The target was a bacterial DUF2318 domain-containing protein.

Target sequence: MAGCLVLLLGTAHGPRFIKVEGDGIVAIQTRDFKPGSAEFYLYRDRAGAELRFLLARDSGGTLHAAMDACQRCYNYHKGYVTSHGYLVCKFCGNRYKLDAMESGLASCVPVKLPIQVTGQRVKIRSADLEHERGLF

Starting nanobody, numbered sequentially along the chain: QVQLVETGGGLVQPGGSLKLSCAASGSIFSFNRMGWYRQAPGKQRELVATMFDDGITYSEDSVKGRFTISRDNAKNTVYLQMNSLKPEDTAVYYCNAFLSDDEGTEYWGQGTQVTVSS

The predicted pose of the binder on its target:
């Protein structure tokens, strides 16, 4: 479990989102991030737009990041949920193994988010998150 | 080729129950997932529940605990048991099957109406 889980106000459905901040760089501690799991995050840019993303640590310990959206389904504003080691698209119902999120047979794979892993931290450029603002 | 036929819709009072059936003309084991979607007037279609080829299921949060997806392999049929129905469950319910071939082929039933009203 992440040590800084922060619940969004008023939501009882879907994954819980951890608020993150950063000016140029968003840094997330990953020391307690379990293999085979995913965590969901909320970043708010300077204009007030809320951008949702996730980190997943695969069973081999490698971290991956994606926006909580895909190019096909983003207009429906549903995003993903974890279920039984998969991300499940809440709009189309397709699932993607956390170990192989990019390898889905359907075109509705999560939009990849570049990250830099340094020790037990992940660094994400705010610009890379903001590049995907159109998905929200 | 593949045909999906839904039955079991109807008019029911709030708090009531219905069981939807989706009979497939081909083997249901060939699909990567089969499931139920619904569409209310003026709204976009939404996923209700799905069953994957390994038997694992997923249900949307608004129906979790009230709706249960299941299958009967001998009858080549997938079911949706709907309990504690609410007026907001009123919609046309569609059976869907997905084949993870090169094109991502989907099959849809014609839909069955579920109306929850006093």

All structures and binding outcomes were computational predictions, and none was tested by experiment.

## Mutant 1

Two mutations were made in the binder's CDR2: phenylalanine 52 to leucine and aspartate 53 to threonine. Phe52 had rested against target Arg95, and Asp53 had formed a salt bridge with the same residue. Predicted binding was much weaker than for the starting design, which remained the running best. No reliable binding mode emerged, possibly because Arg95 lost an aromatic neighbor and a charged partner at once.

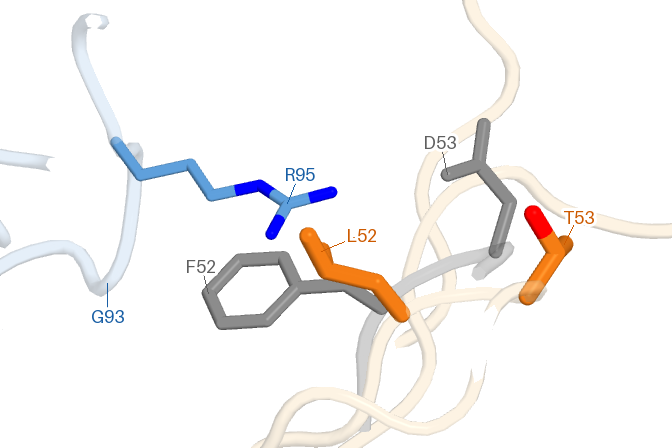
Phenylalanine 52 to leucine and aspartate 53 to threonine, overlaid on the earlier pose near target Gly93 and Arg95, with old side chains gray, new ones orange and target residues blue. Dashes in these pictures mark polar contacts in a single prediction; only those that persist from model to model count as bonds in the text.

## Mutant 2

This mutant combined arginine 33 to histidine in CDR1 with phenylalanine 98 to serine in CDR3. Arg33 had lain against target Gly93 and Asn94, hydrogen bonding to Asn94 and the Cys92 backbone, while Phe98 had only grazed Asn94. Computed binding went up, and the mutant became the running best. His33 kept both hydrogen bonds, and new ones linked binder Asn32 to target Asn94 and binder Glu60 to target His13. The compact histidine may have suited this site, but neither mutation could be credited separately.

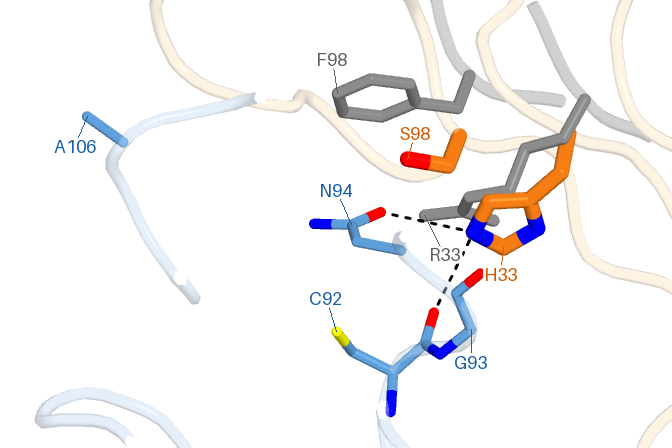
Arginine 33 to histidine and phenylalanine 98 to serine, with target Cys92, Gly93, Asn94 and Ala106.

## Mutant 3

The mutations were phenylalanine 52 to aspartate and, in CDR3, leucine 99 to arginine. Phe52 had contacted target Val88 and Arg95, whereas Leu99 had only brushed target Leu105. The pair was predicted to be strongly deleterious and was dropped. The binder could not be placed with confidence, perhaps because a small, charged side chain was a poor substitute for a ring beside nonpolar Val88.

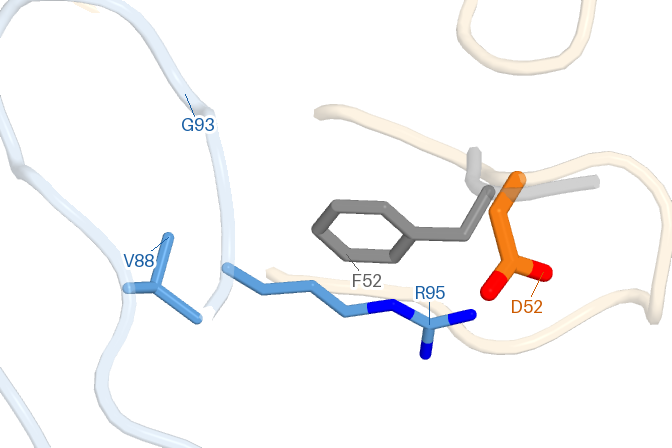
Phenylalanine 52 to aspartate, overlaid on the earlier pose near target Val88, Gly93 and Arg95.

## Mutant 4

Threonine 57 to valine in CDR2 was paired with aspartate 101 to glutamate in CDR3. Both original residues had made only marginal contact, Thr57 with target Ser83 and His84, and Asp101 with target Leu105. This mutant was a much poorer predicted binder, so the running best stood. No dependable complex was obtained, and the contacts did not explain so large an effect.

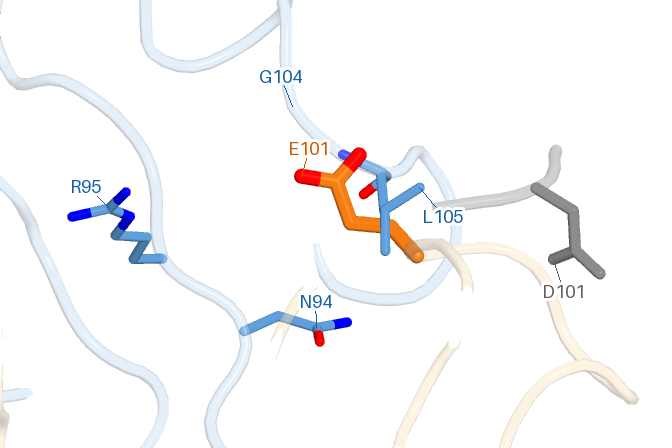
Aspartate 101 to glutamate, overlaid on the earlier pose near target Asn94, Arg95 and Leu105.

## Mutant 5

Phenylalanine 52 to glycine was tested alone, at the CDR2 position that had contacted target Val88 and Arg95. Computed binding went down sharply, and Phe52 was retained. The binding mode became uncertain. Glycine has no side chain and loosens the backbone, so the result suggested that the ring supplied important packing.

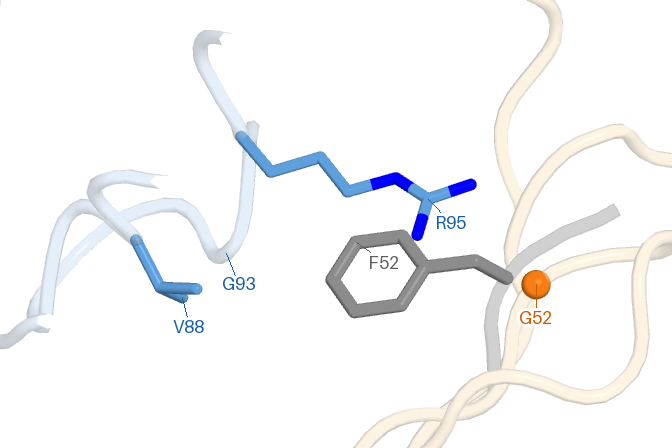
Phenylalanine 52 to glycine, overlaid on the earlier pose near target Val88, Gly93 and Arg95.

## Mutant 6

Phenylalanine 52 to tyrosine added a hydroxyl to the ring that had lain against target Val88 and Arg95. Predicted binding was stronger, making this the running best. Tyr52 contacted target Gly93 and Arg95 and formed a hydrogen bond to the Gly93 backbone, although binder Glu60 lost its contacts with target His13. The gain probably came from adding a polar anchor while preserving the ring's size.

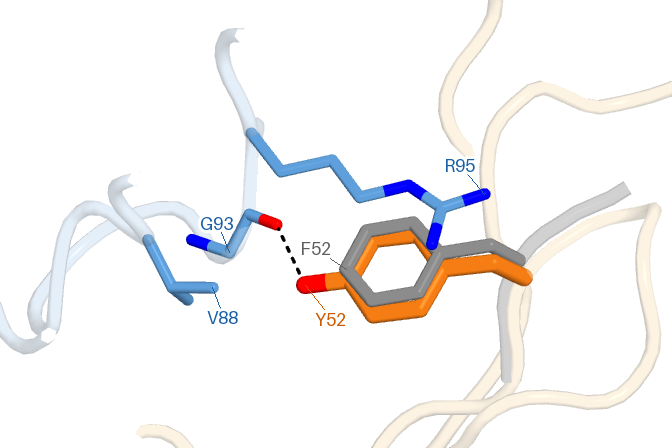
Phenylalanine 52 to tyrosine, with target Val88, Gly93 and Arg95.

## Mutant 7

Aspartate 54 to tyrosine altered a CDR2 residue that, like Asp53, had formed a salt bridge with target Arg95. The mutant was expected to be a far weaker binder and was set aside. It had no well-defined position on the target. A bulky, neutral ring presumably could not replace the charge pairing with arginine.

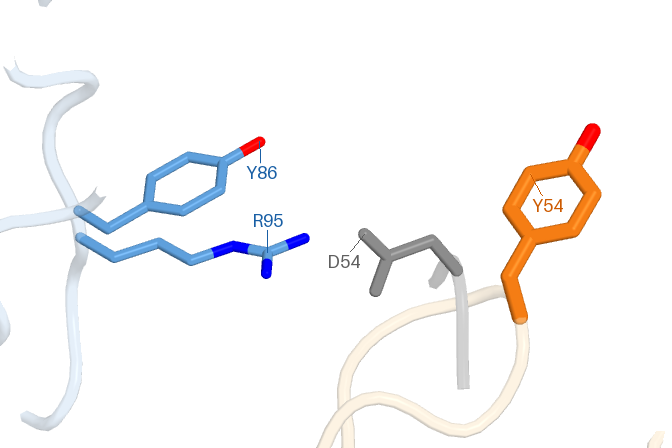
Aspartate 54 to tyrosine, overlaid on the earlier pose near target Tyr86 and Arg95.

## Mutant 8

The single mutation was threonine 57 to leucine in CDR2, where Thr57 had lightly touched target Ser83 and His84. Predicted binding was weaker, and threonine was kept. Leu57 made the same marginal contacts, which left the result unexplained.

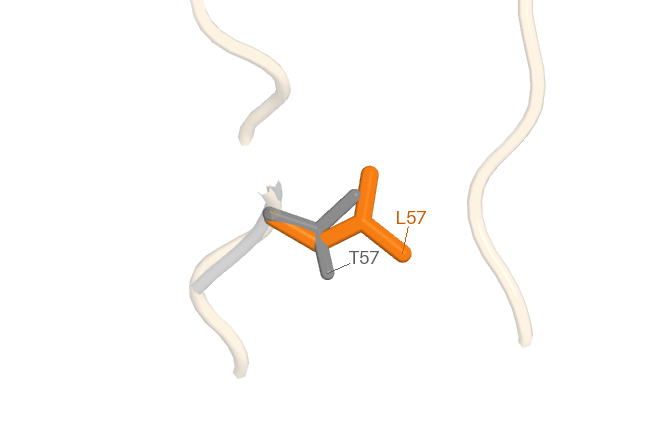
Threonine 57 to leucine, with no target residue near enough to be drawn.

## Mutant 9

Aspartate 54 to methionine and tyrosine 58 to glutamate were introduced together in CDR2. Asp54 had paired with target Arg95, and Tyr58 had covered target Val81 and Val88. Computed binding fell steeply, and neither mutation was carried forward. No reliable complex was predicted. Losing the salt bridge and placing a charge beside two valines were both plausible causes.

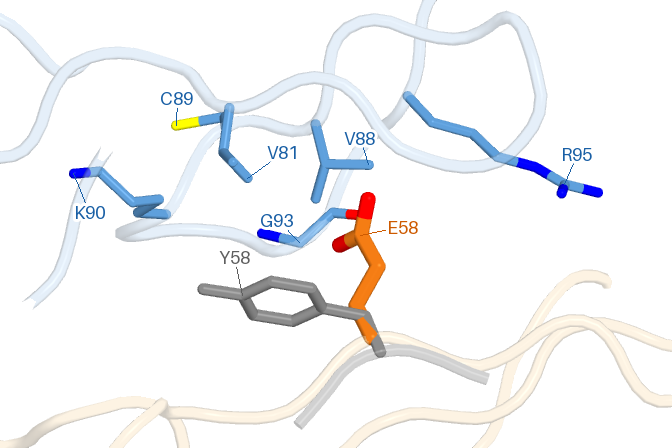
Tyrosine 58 to glutamate, overlaid on the earlier pose near target residues including Val81, Val88 and Lys90.

## Mutant 10

Tyrosine 52 to tryptophan enlarged the CDR2 ring that had contacted target Gly93 and Arg95 and hydrogen bonded to the Gly93 backbone. The mutation was predicted to be highly deleterious, so Tyr52 stayed. Trp52 still bonded to that backbone and lay against target Val88 and Arg95. The contacts therefore did not account for the loss, although the larger ring may have fitted less comfortably.

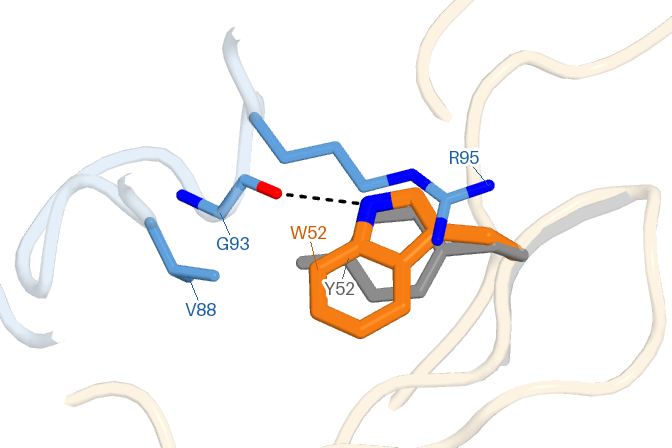
Tyrosine 52 to tryptophan, with target Val88, Gly93 and Arg95.

## Mutant 11

Tyrosine 58 to histidine changed the CDR2 residue that had spanned target Val81 and Val88. The result was a poorer predicted binder, and the running best was unchanged. His58 retained only the Val88 contact, and binder Asp61 no longer rested against target His13. A smaller, more polar ring probably covered the two valines less well.

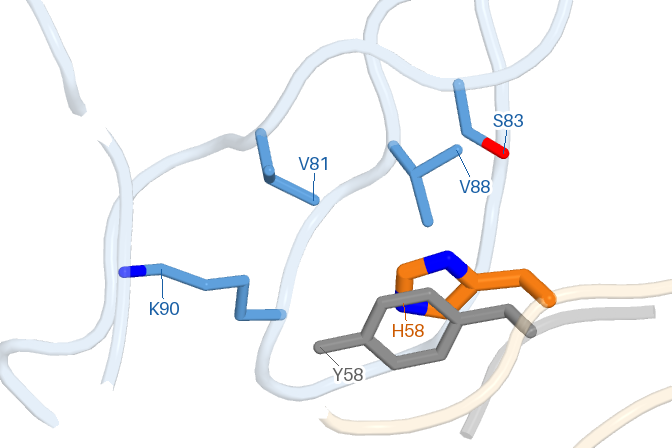
Tyrosine 58 to histidine, with target Val81, Ser83, Val88 and Lys90.

## Mutant 12

This mutant carried tyrosine 52 to leucine. Tyr52 had sat against target Gly93 and Arg95, with a hydrogen bond to the Gly93 backbone. Predicted binding was much weaker, and the mutation was discarded. The binder's placement was uncertain. Leucine offers neither a flat ring nor a hydroxyl, suggesting that hydrophobicity alone was insufficient here.

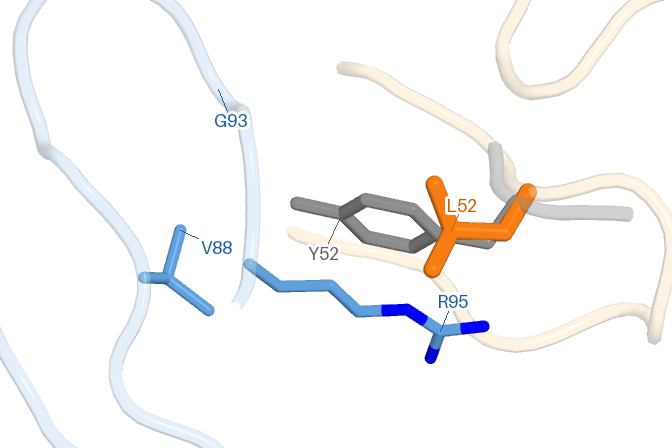
Tyrosine 52 to leucine, overlaid on the earlier pose near target Val88, Gly93 and Arg95.

## Mutant 13

Aspartate 54 to alanine was combined with threonine 57 to leucine. Asp54 had made a salt bridge to target Arg95, while Thr57 had skimmed target Ser83 and His84. Computed binding went down markedly, and the pair was dropped. No clear binding mode was found. Because Leu57 alone had cost less, removal of the Asp54 carboxylate likely added to the loss.

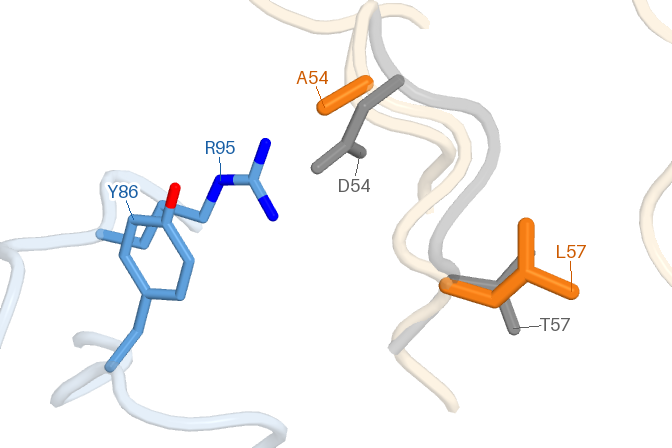
Aspartate 54 to alanine and threonine 57 to leucine, overlaid on the earlier pose near target Tyr86 and Arg95.

## Mutant 14

The mutations were histidine 33 to asparagine in CDR1 and glycine 104 to asparagine in CDR3. His33 had contacted target Gly93 and hydrogen bonded to Asn94 and the Cys92 backbone, while binder Gly104 had grazed target Arg72 and Leu105. The mutant was expected to be a weaker binder and was not kept.

Asn33 made neither hydrogen bond, and binder Asp61 lost its packing with target His13. Binder Asn104 gained a hydrogen bond to Arg72, and binder Glu103 settled against Leu105, but the losses apparently outweighed these gains.

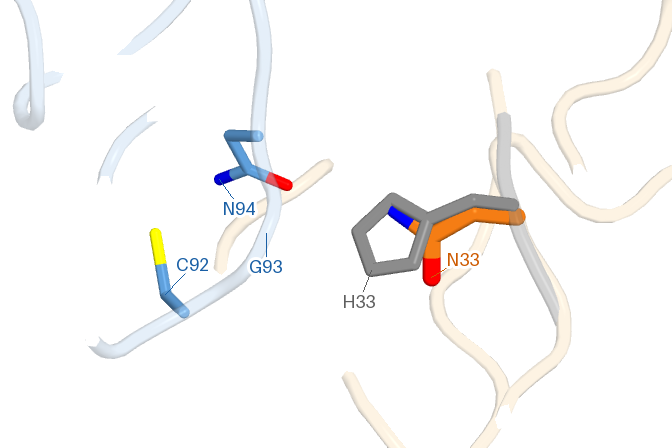
Histidine 33 to asparagine, with target Cys92, Gly93 and Asn94.

## Mutant 15

Histidine 33 to leucine replaced the CDR1 side chain that had touched target Gly93 and bonded to Asn94 and the Cys92 backbone. It was predicted to be strongly deleterious, and His33 remained. The complex could not be modelled reliably. Leucine's side chain cannot form hydrogen bonds, which probably made it a poor match for these polar groups.

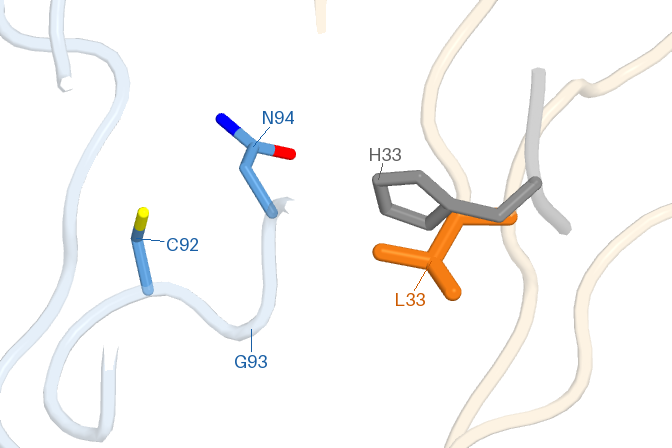
Histidine 33 to leucine, overlaid on the earlier pose near target Cys92, Gly93 and Asn94.

## Mutant 16

Tyrosine 52 to serine accompanied aspartate 54 to asparagine in CDR2. Tyr52 had engaged target Gly93 and Arg95, and Asp54 had paired with the latter. Predicted binding was far weaker, leaving the running best in place. No trustworthy arrangement emerged. Loss of the ring, the negative charge or both could have been responsible.

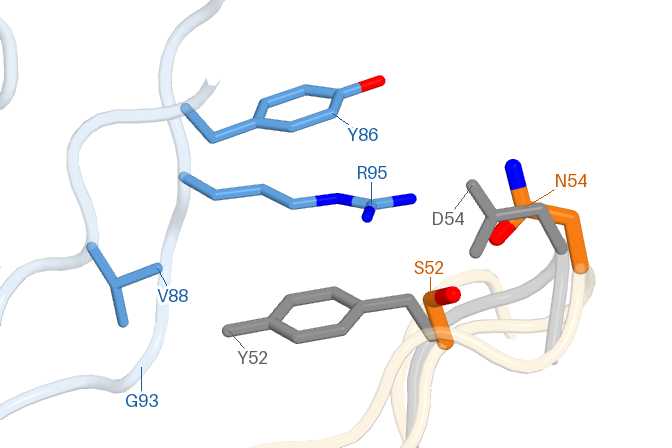
Tyrosine 52 to serine and aspartate 54 to asparagine, overlaid on the earlier pose near target Tyr86, Val88, Gly93 and Arg95.

## Mutant 17

Two CDR3 mutations were made: serine 98 to phenylalanine, a reversion, and aspartate 102 to serine. Ser98 had made slight contact with target Asn94, as had Asp102 with target Leu105. Computed binding went up, and this mutant became the running best.

Phe98 now nestled against target Cys92 and Leu105, Ser102 only brushed target Ala106, and binder His33 lost its hydrogen bond to the Cys92 backbone. The added nonpolar packing may have helped, but its effect was not separated from removal of the charge at position 102.

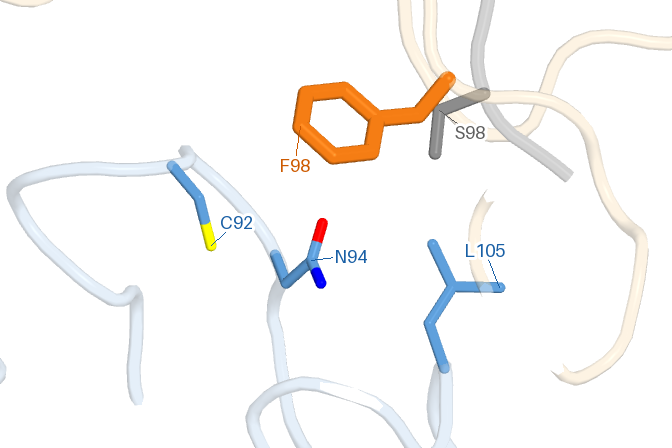
Serine 98 to phenylalanine, with target Cys92, Asn94 and Leu105.

## Final design

Mutant 17 was the best design overall, with a confidently modelled interface and much stronger predicted binding than the starting nanobody. Its net mutations were arginine 33 to histidine, phenylalanine 52 to tyrosine and aspartate 102 to serine.

Final sequence: QVQLVETGGGLVQPGGSLKLSCAASGSIFSFNHMGWYRQAPGKQRELVATMYDDGITYSEDSVKGRFTISRDNAKNTVYLQMNSLKPEDTAVYYCNAFLSDSEGTEYWGQGTQVTVSS

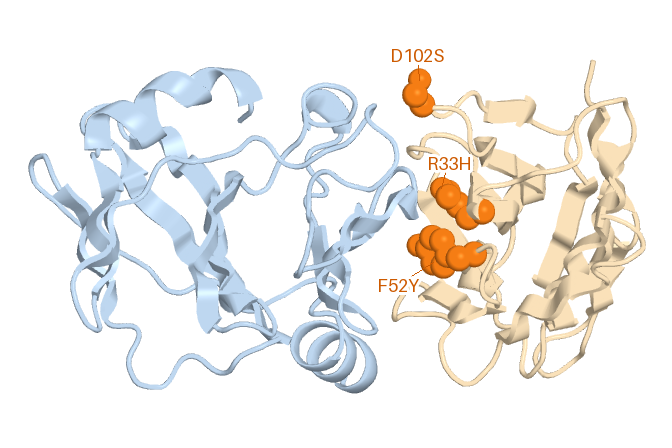
The final complex, with the target pale blue, the binder pale orange and side chains that differ from the start as orange spheres.

## What the predictions favored

The predictions favored an aromatic and acidic CDR2 around target Arg95. At binder position 52, tyrosine did best, lying against Arg95 and bonding to the target's Gly93 backbone. Phenylalanine came next, while glycine, leucine and tryptophan fared much worse. Binder Asp53 and Asp54 both formed salt bridges with Arg95, and every mutant lacking either was a far poorer predicted binder, although Asp53 was never changed alone.

Elsewhere, the predictions favored tyrosine at binder position 58 over target Val81 and Val88, and a polar side chain at position 33, such as histidine, able to reach and hydrogen bond to target Asn94. Binder Phe98 contacted target Cys92 and Leu105, but its own contribution remained uncertain. The final interface also used untested binder positions: Asn32 against target Leu105, Tyr37 bonded to the Phe91 and Cys92 backbone, Gln44 against Tyr76, Ile56 against His84, Glu60 bonded to His13, and Glu106 paired with Arg72.

The predictions argued against neutralizing the acidic pair, removing or enlarging the ring at binder position 52, placing leucine at 33, or using a smaller, more polar residue at 58. Light contact did not make a position safe to change, since even leucine in place of the peripheral Thr57 weakened predicted binding.